Scientist: The target is a bacterial cytoplasmic protein: MTATITEKDREMARRCVECPVCTRARRKQRGVIFWFVKAIEDGLCPYCQAYERVYGRKAHEPEPRQP

The starting nanobody, numbered sequentially, is: EVQLLESGGGEVQPGGSLRLSCAASGFTSSIMFYSWYRQAPGKQREWVSTIAINGATLYAESVKGRFTISRDNAKNTLYLQMSSLRAEDTAVYYCAANTDDSYGEDFFDPNYVDYWGQGTLVTVKP

A model of the two together, with the target as the first chain:
Amino acid sequence: MTATITEKDREMARRCVECPVCTRARRKQRGVIFWFVKAIEDGLCPYCQAYERVYGRKAHEPEPRQP
Amino acid sequence: EVQLLESGGGEVQPGGSLRLSCAASGFTSSIMFYSWYRQAPGKQREWVSTIAINGATLYAESVKGRFTISRDNAKNTLYLQMSSLRAEDTAVYYCAANTDDSYGEDFFDPNYVDYWGQGTLVTVKP
Repeated sequence: MTATITEKDREMARRCVECPVCTRARRKQRGVIFWFVKAIEDGLCPYCQAYERVYGRKAHEPEPRQP
Repeated sequence: EVQLLESGGGEVQPGGSLRLSCAASGFTSSIMFYSWYRQAPGKQREWVSTIAINGATLYAESVKGRFTISRDNAKNTLYLQMSSLRAEDTAVYYCAANTDDSYGEDFFDPNYVDYWGQGTLVTVKP
């Protein structure tokens, strides 16, 4: 059974989408900000964890381009 | 340009507490995270703790549970609350800042810090 994405999950993921630290990591893909996000995303940042649940990618991963 | 000015260092008994401050001034709008580092005599400068502008914190394993990093956004001031101090904590403590354009392959490597303070000495007496 796939886990259900809750309304709380979506709200927390939105915070990660809007976060200037995570946004910089996703855009740059290198540098110390990027490595900082990689260090916190799995166990220390609940917003980053929610982001992964909602979008299926880590908070540091580049956003897919839209057609 | 960013200036970082540490204060609060001094002598303290083992098991004691001390609060370090770092006042940031100048062009601080590009800073993405602040850190504390320390350097004991004869040792390499080592990472202690980091706080990002989004509030996320990380600590070196040697200080977890004893030190707390925090920041007052209104005052542009970084703090390190140190508790249960030990002789091994004796060092010069440095405030550090990294910008949104910081170069590097690690966030805890002192070679990639963009701005340093002058340092403040903490001595834990025997």

Colleague: All structures and binding effects here are computed, not measured, and may be mistaken.

Scientist: If the binder had Ala52 to Gly in CDR2 and Asp106 to Tyr in CDR3, would it lose its grip?

Colleague: No, its predicted grip tightens greatly, making this candidate the current lead. Gly52 only grazes target Phe36, where alanine rested, and Tyr106 stays peripheral. Removing the methyl may give Phe36 room, but the contacts don't explain the gain.

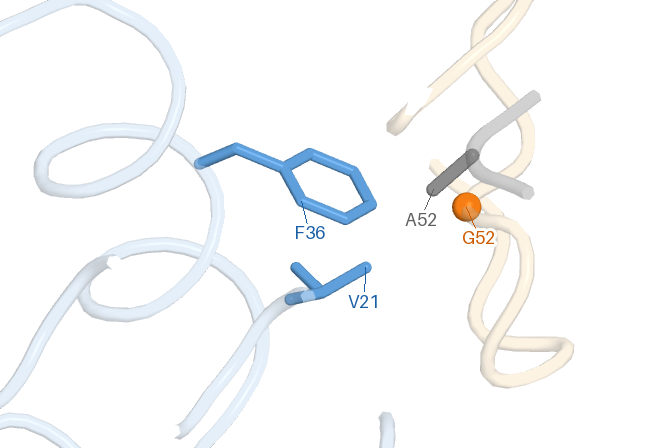
Ala52 to Gly near target Val21 and Phe36, with the old side chain gray, the new orange and the target blue. The close-ups each come from a single predicted structure, whose polar contacts are dashed; some don't hold up in repeat predictions, and the text doesn't count them.

Scientist: Does adding Phe33 to Ile in CDR1, Ala56 to Ile in CDR2 and Tyr103 to Glu in CDR3 improve or spoil binding?

Colleague: It improves predicted binding, and all three carry forward. Binder Ile33 keeps target Ile33 and Phe36 but releases Val32. Ile56 reaches beyond target Ile40 to Leu44 and Cys45. Glu103 forms salt bridges with target Lys28 and Arg30, where tyrosine merely leaned on Arg30. Hydrophobic coverage and charge pairing may both help.

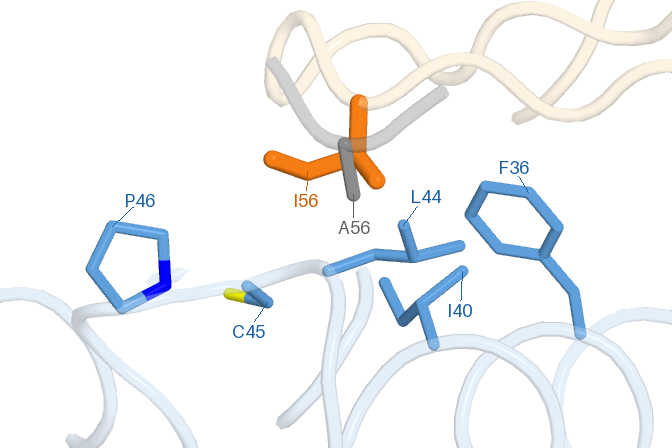
Ala56 to Ile beside target Ile40, Leu44 and Cys45.

Scientist: How would you classify binding after Ile53 to Met and Leu58 to Val in CDR2, with Asn98 to Trp in CDR3?

Colleague: About unchanged in the predictions, so the lead stays. Met53 eases off target Val21, and the shorter Val58 retreats from target Phe36, Ile40 and Leu44. Trp98 meets target Val32 as asparagine did. Contacts gained elsewhere may compensate.

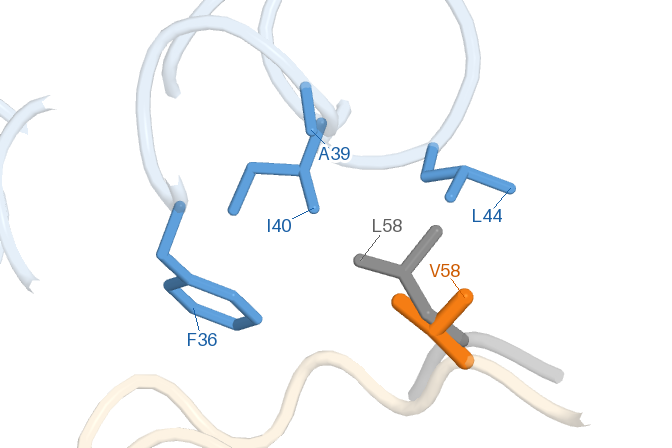
Leu58 to Val beside target Phe36, Ile40 and Leu44.

Scientist: Is the target bound less tightly after Met32 to Ile in CDR1, with Asp101 to Thr and Gly104 to Val in CDR3?

Colleague: Yes, far less tightly, as modelled. Neutral Thr101 loses the salt bridges to target Arg24 and Lys28, Val104 loses a backbone hydrogen bond to target Gly31, and Ile32 leaves target Pro20. Any of these could contribute.

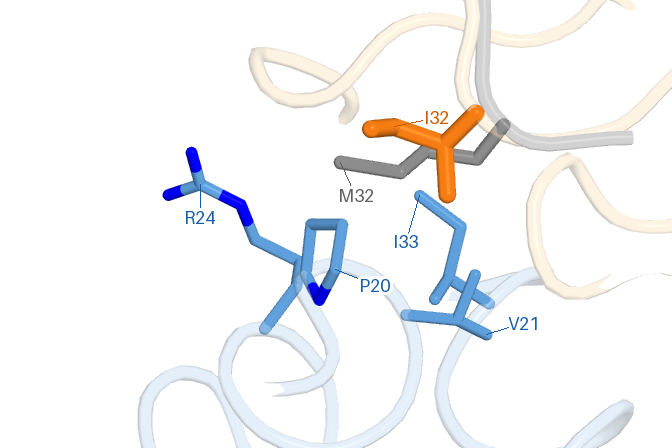
Met32 to Ile near target Pro20, Val21 and Ile33.

Scientist: Tighter or looser after Thr57 to Tyr in CDR2 and Tyr106 to Asp?

Colleague: Tighter, by prediction, and this becomes the current lead. Tyr57 skims target Leu44, and the restored Asp106 skims target Val32 and Trp35, like their predecessors. Binder Tyr112 gains contact with Val32, but nearby hydrogen bonds disappear, so the cause is unclear.

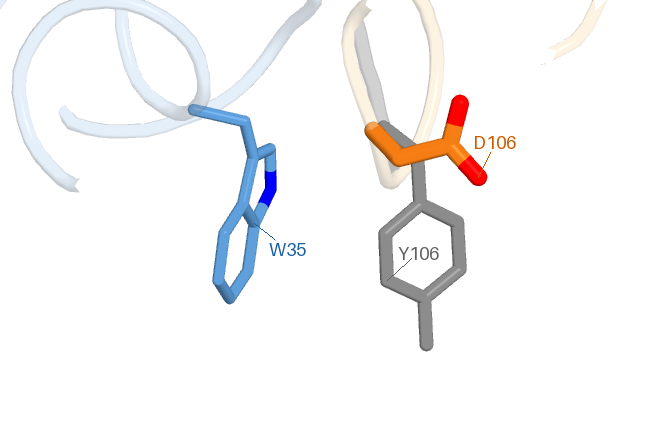
Tyr106 to Asp beside target Trp35.

Scientist: Does a candidate with Ile56 to Tyr and, in CDR3, Phe107 to Leu retain less affinity than the current lead?

Colleague: Yes, much less is predicted. Tyr56 extends to target Pro46 and Tyr47, while Leu107 keeps target Phe36 but loses Ala39. The broader reach may not fit well, or may fail to offset the missing ring at 107.

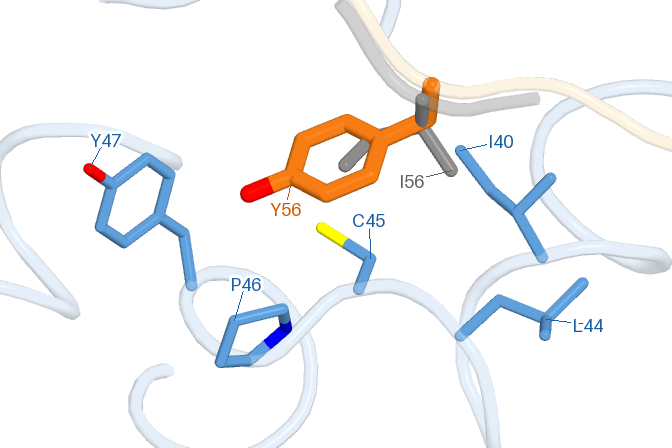
Ile56 to Tyr near target Leu44, Pro46 and Tyr47.

Scientist: Would Met32 to Ile with Gly104 to Ile loosen the binder's grip?

Colleague: Yes, the modelled grip loosens sharply. Ile32 keeps methionine's partners and adds target Arg24, but Ile104 has no lasting contact. The binder shifts, and its Asp101 loses the bridge to Arg24. The loop may need glycine's small size or flexibility.

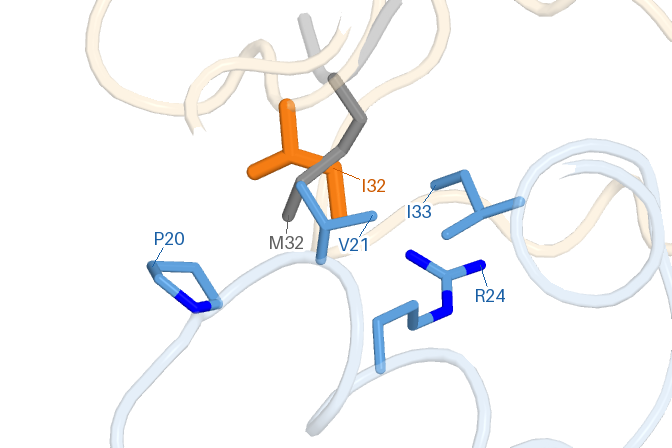
Met32 to Ile near target Pro20, Val21 and Arg24.

Scientist: Do Ile33 to Val and, in CDR3, Ser102 to Leu help or harm binding?

Colleague: They harm predicted binding badly, leaving no reliable placement. In the lead, binder Ile33 meets target Ile33 and Phe36, while Ser102 makes backbone hydrogen bonds with target Lys28 and Val32. Valine may fall short, or leucine may crowd the loop.

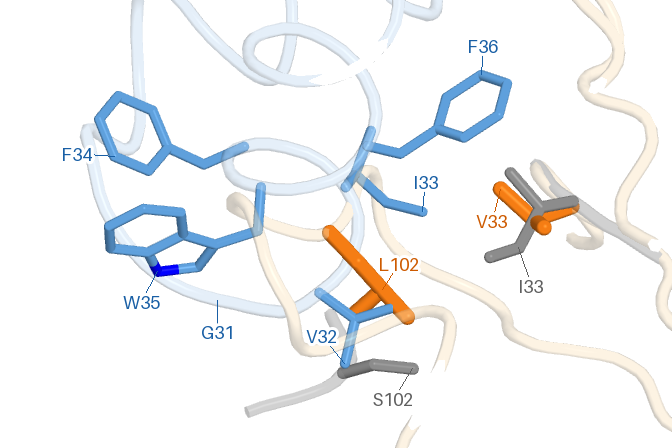
Ser102 to Leu and Ile33 to Val, overlaid on the lead's pose, near target Val32, Ile33 and Phe36.

Scientist: Is binding increased, decreased or unchanged by Asn98 to Ile and Asp101 to Phe?

Colleague: Greatly decreased, by prediction, with no dependable bound structure. Asn98 had rested against target Val32. Phenylalanine cannot replace Asp101's charge pairing with target Arg24 and Lys28, a plausible part of the loss.

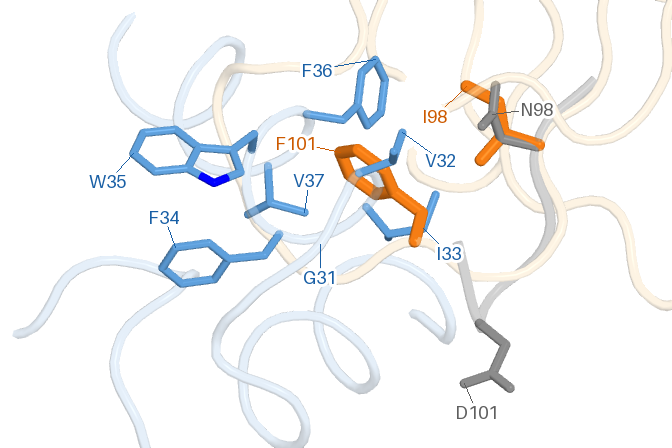
Asp101 to Phe and Asn98 to Ile, overlaid on the lead's pose, near target Gly31 through Val37.

Scientist: Is the target held less tightly after Ile53 to Phe, with Asp100 to Gln and Phe107 to Val in CDR3?

Colleague: Yes, the computed hold is far weaker. Gln100 preserves the contacts with target Arg24, but Phe53 only brushes target Val21, and Val107 trades target Ala39 for Val32. Poorer hydrophobic fit or the lost negative charge could matter.

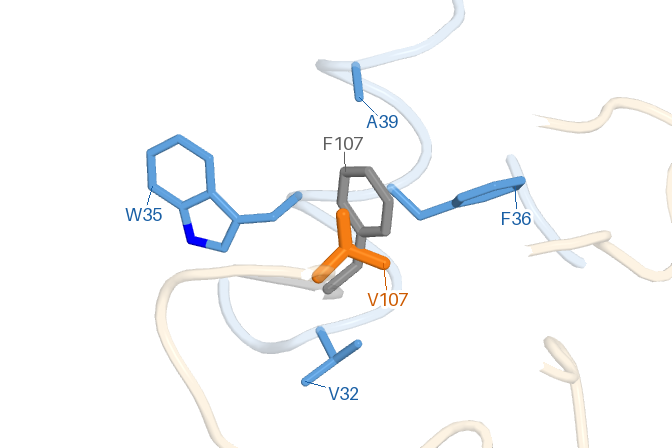
Phe107 to Val near target Val32, Phe36 and Ala39.

Scientist: Tighter or looser with Asn54 to Phe in CDR2, plus Thr99 to Ser and Asp106 to Ser in CDR3?

Colleague: Much looser, as predicted here. Phe54 keeps target Cys19 and Val21 and adds Phe36 and Ile40, while positions 99 and 106 remain marginal. The contacts don't account for the drop.

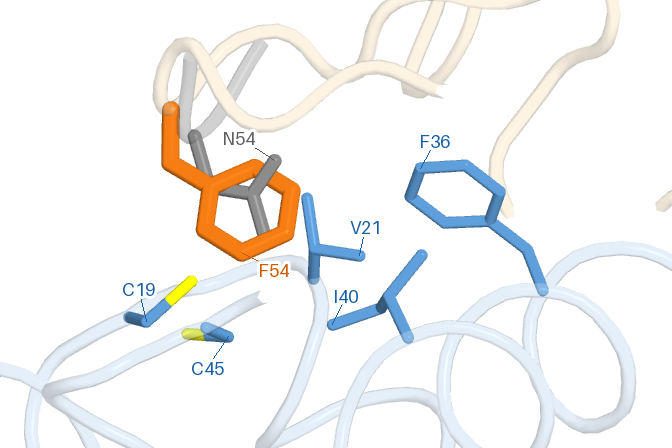
Asn54 to Phe near target Cys19, Val21, Phe36 and Ile40.

Scientist: Does Asn54 to Ile with Glu103 to Val leave less affinity than the current lead has?

Colleague: Yes, far less predicted affinity. Ile54 keeps asparagine's partners, but Val103 cannot form salt bridges to target Lys28 and Arg30. Binder Asp101 and Ser102 also lose hydrogen bonds to Lys28, suggesting an interdependent polar network.

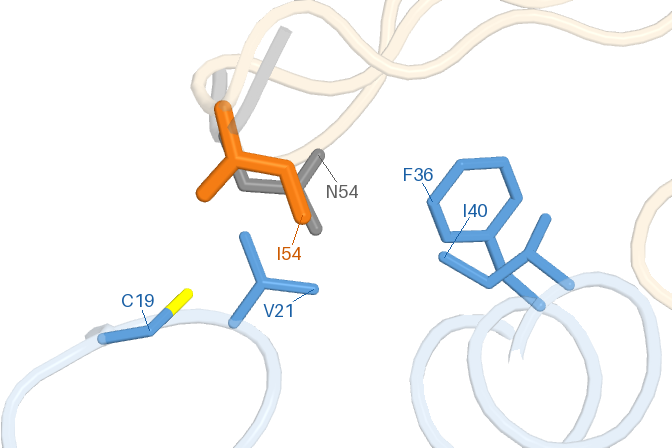
Asn54 to Ile beside target Cys19 and Val21.

Scientist: Would the binder lose grip with Ser102 to Tyr and Glu105 to Met in CDR3?

Colleague: Yes, its grip is expected to loosen. Met105 just brushes target Trp35, as glutamate did. Tyr102 loses serine's hydrogen bonds with target Lys28 and Val32, and Glu103 loses its bridge to Lys28. The ring may be too bulky here.

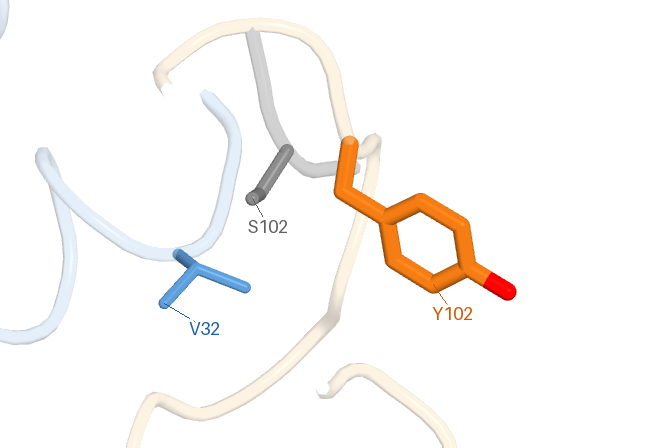
Ser102 to Tyr beside target Val32.

Scientist: Do Thr99 to Val and Phe107 to Thr tend to improve or spoil binding?

Colleague: They tend to spoil it in the predictions. Position 99 still only grazes target Ile33. Thr107 hydrogen-bonds to the backbone of target Val32 and Phe36 but loses Ala39, so polar bonds may not replace the ring's reach.

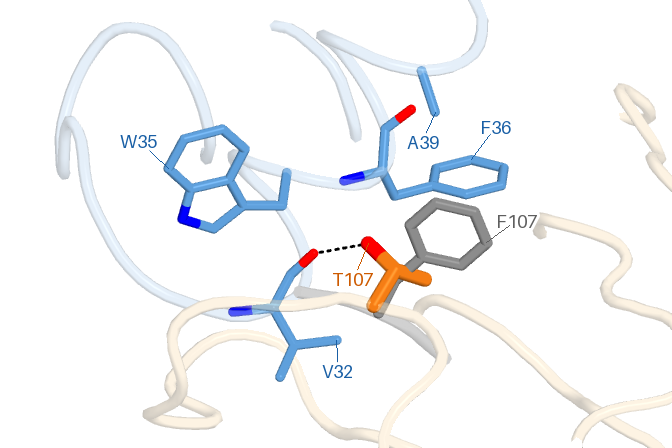
Phe107 to Thr near target Val32, Phe36 and Ala39.

Scientist: How would you classify binding after Ile33 to Leu, Ile56 to Leu and Gly104 to Ile?

Colleague: Strongly decreased, as modelled. Leu33 and Ile104 settle against target Val32, and Leu56 adds target Phe36. However, Asp101's hydrogen bond and Glu103's salt bridge to target Lys28 vanish, and Phe107 leaves target Ala39. Bulk at 104 may distort CDR3.

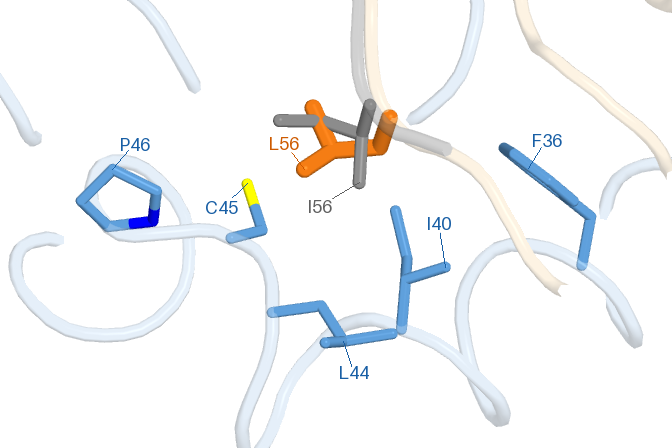
Ile56 to Leu near target Phe36, Ile40 and Leu44.

Scientist: Is the target bound less tightly after Met32 to Val and Ile33 to Pro?

Colleague: Yes, far less tightly by prediction, and the placement becomes uncertain. The lead's pair covers target Pro20, Val21, Ile33 and Phe36. Valine's shorter reach and proline's backbone constraint could disrupt that.

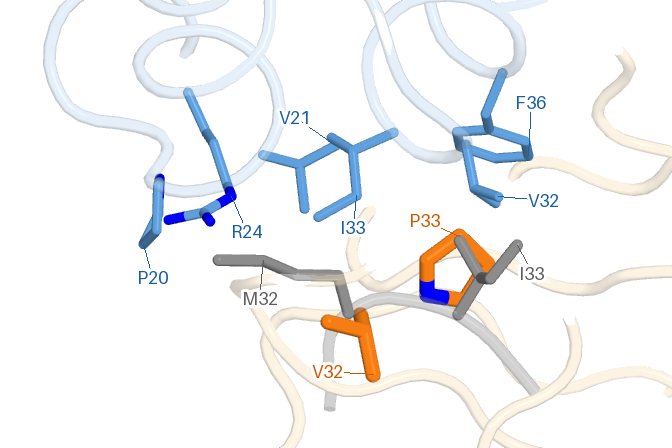
Met32 to Val and Ile33 to Pro near target Pro20, Val21, Ile33 and Phe36.

Scientist: Tighter or looser after Ile33 to Phe and Asp106 to Ile?

Colleague: Much looser, the model suggests. Phe33 regains target Val32, while binder Ser102 loses its hydrogen bond and close contact there, perhaps through crowding. Ile106 remains peripheral, though removing its charge could also matter.

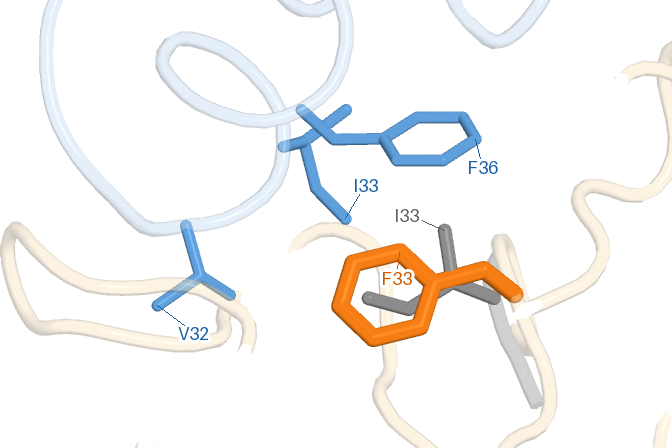
Binder Ile33 to Phe near target Val32, Ile33 and Phe36.

Scientist: Does Met32 to Phe, with Thr50 to Met and Gly52 to Val in CDR2, leave less affinity than the current lead has?

Colleague: Yes, far less is predicted, and no trustworthy complex emerges. In the lead, Thr50 rests on target Phe36 with Gly52 alongside, so larger residues may obstruct it. A rigid ring may also fit poorly where flexible Met32 sat.

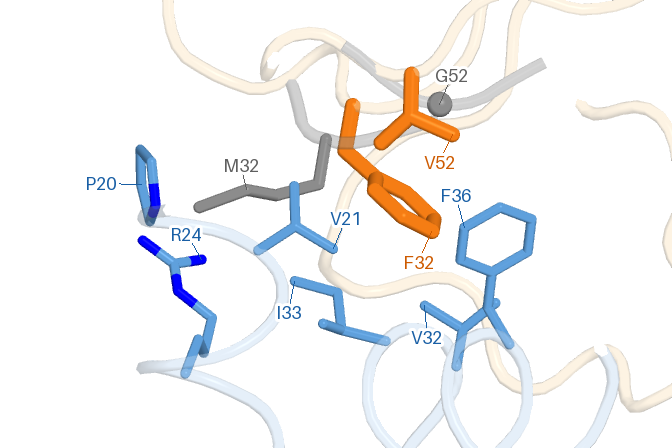
Met32 to Phe and Gly52 to Val near target Pro20, Val21, Ile33 and Phe36.

Scientist: Which candidate is best overall?

Colleague: The one carrying Phe33 to Ile, Ala52 to Gly, Ala56 to Ile, Thr57 to Tyr and Tyr103 to Glu, predicted to bind far better than the start: EVQLLESGGGEVQPGGSLRLSCAASGFTSSIMIYSWYRQAPGKQREWVSTIGINGIYLYAESVKGRFTISRDNAKNTLYLQMSSLRAEDTAVYYCAANTDDSEGEDFFDPNYVDYWGQGTLVTVKP

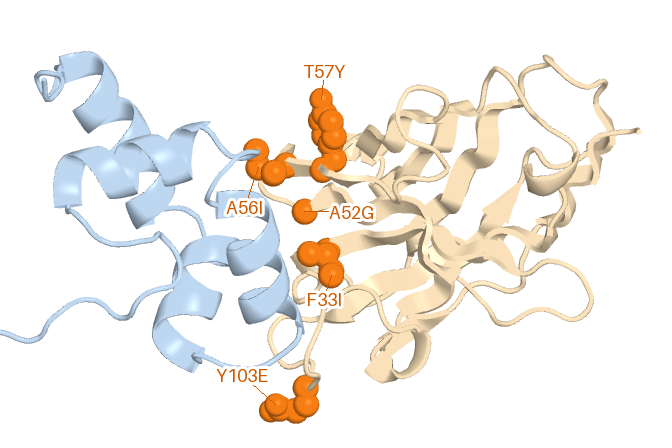
The final complex, with the target pale blue, the binder pale orange and side chains that differ from the start as orange spheres.

Scientist: What does this target want from a binder?

Colleague: The predictions favor an acidic CDR3 beside a closely fitted hydrophobic surface. Binder Asp101 and Glu103 pair with the target's basic patch of Arg24, Lys28 and Arg30, with small Ser102 and Gly104 alongside. Flexible Met32 and aliphatic Ile33 on the binder cover target Pro20, Val21, Ile33 and Phe36. Aliphatic Ile56 and Leu58 meet target Ile40 and Leu44, and aromatic Phe107 spans target Phe36 and Ala39.

They also favor keeping binder position 52 tiny and 54 polar, and disfavor neutralizing 101 or 103, enlarging 102 or 104, or shrinking 107. Because the substitutions come in groups, each preference is an inference, but extra hydrophobic contact repeatedly fails to guarantee better predicted binding.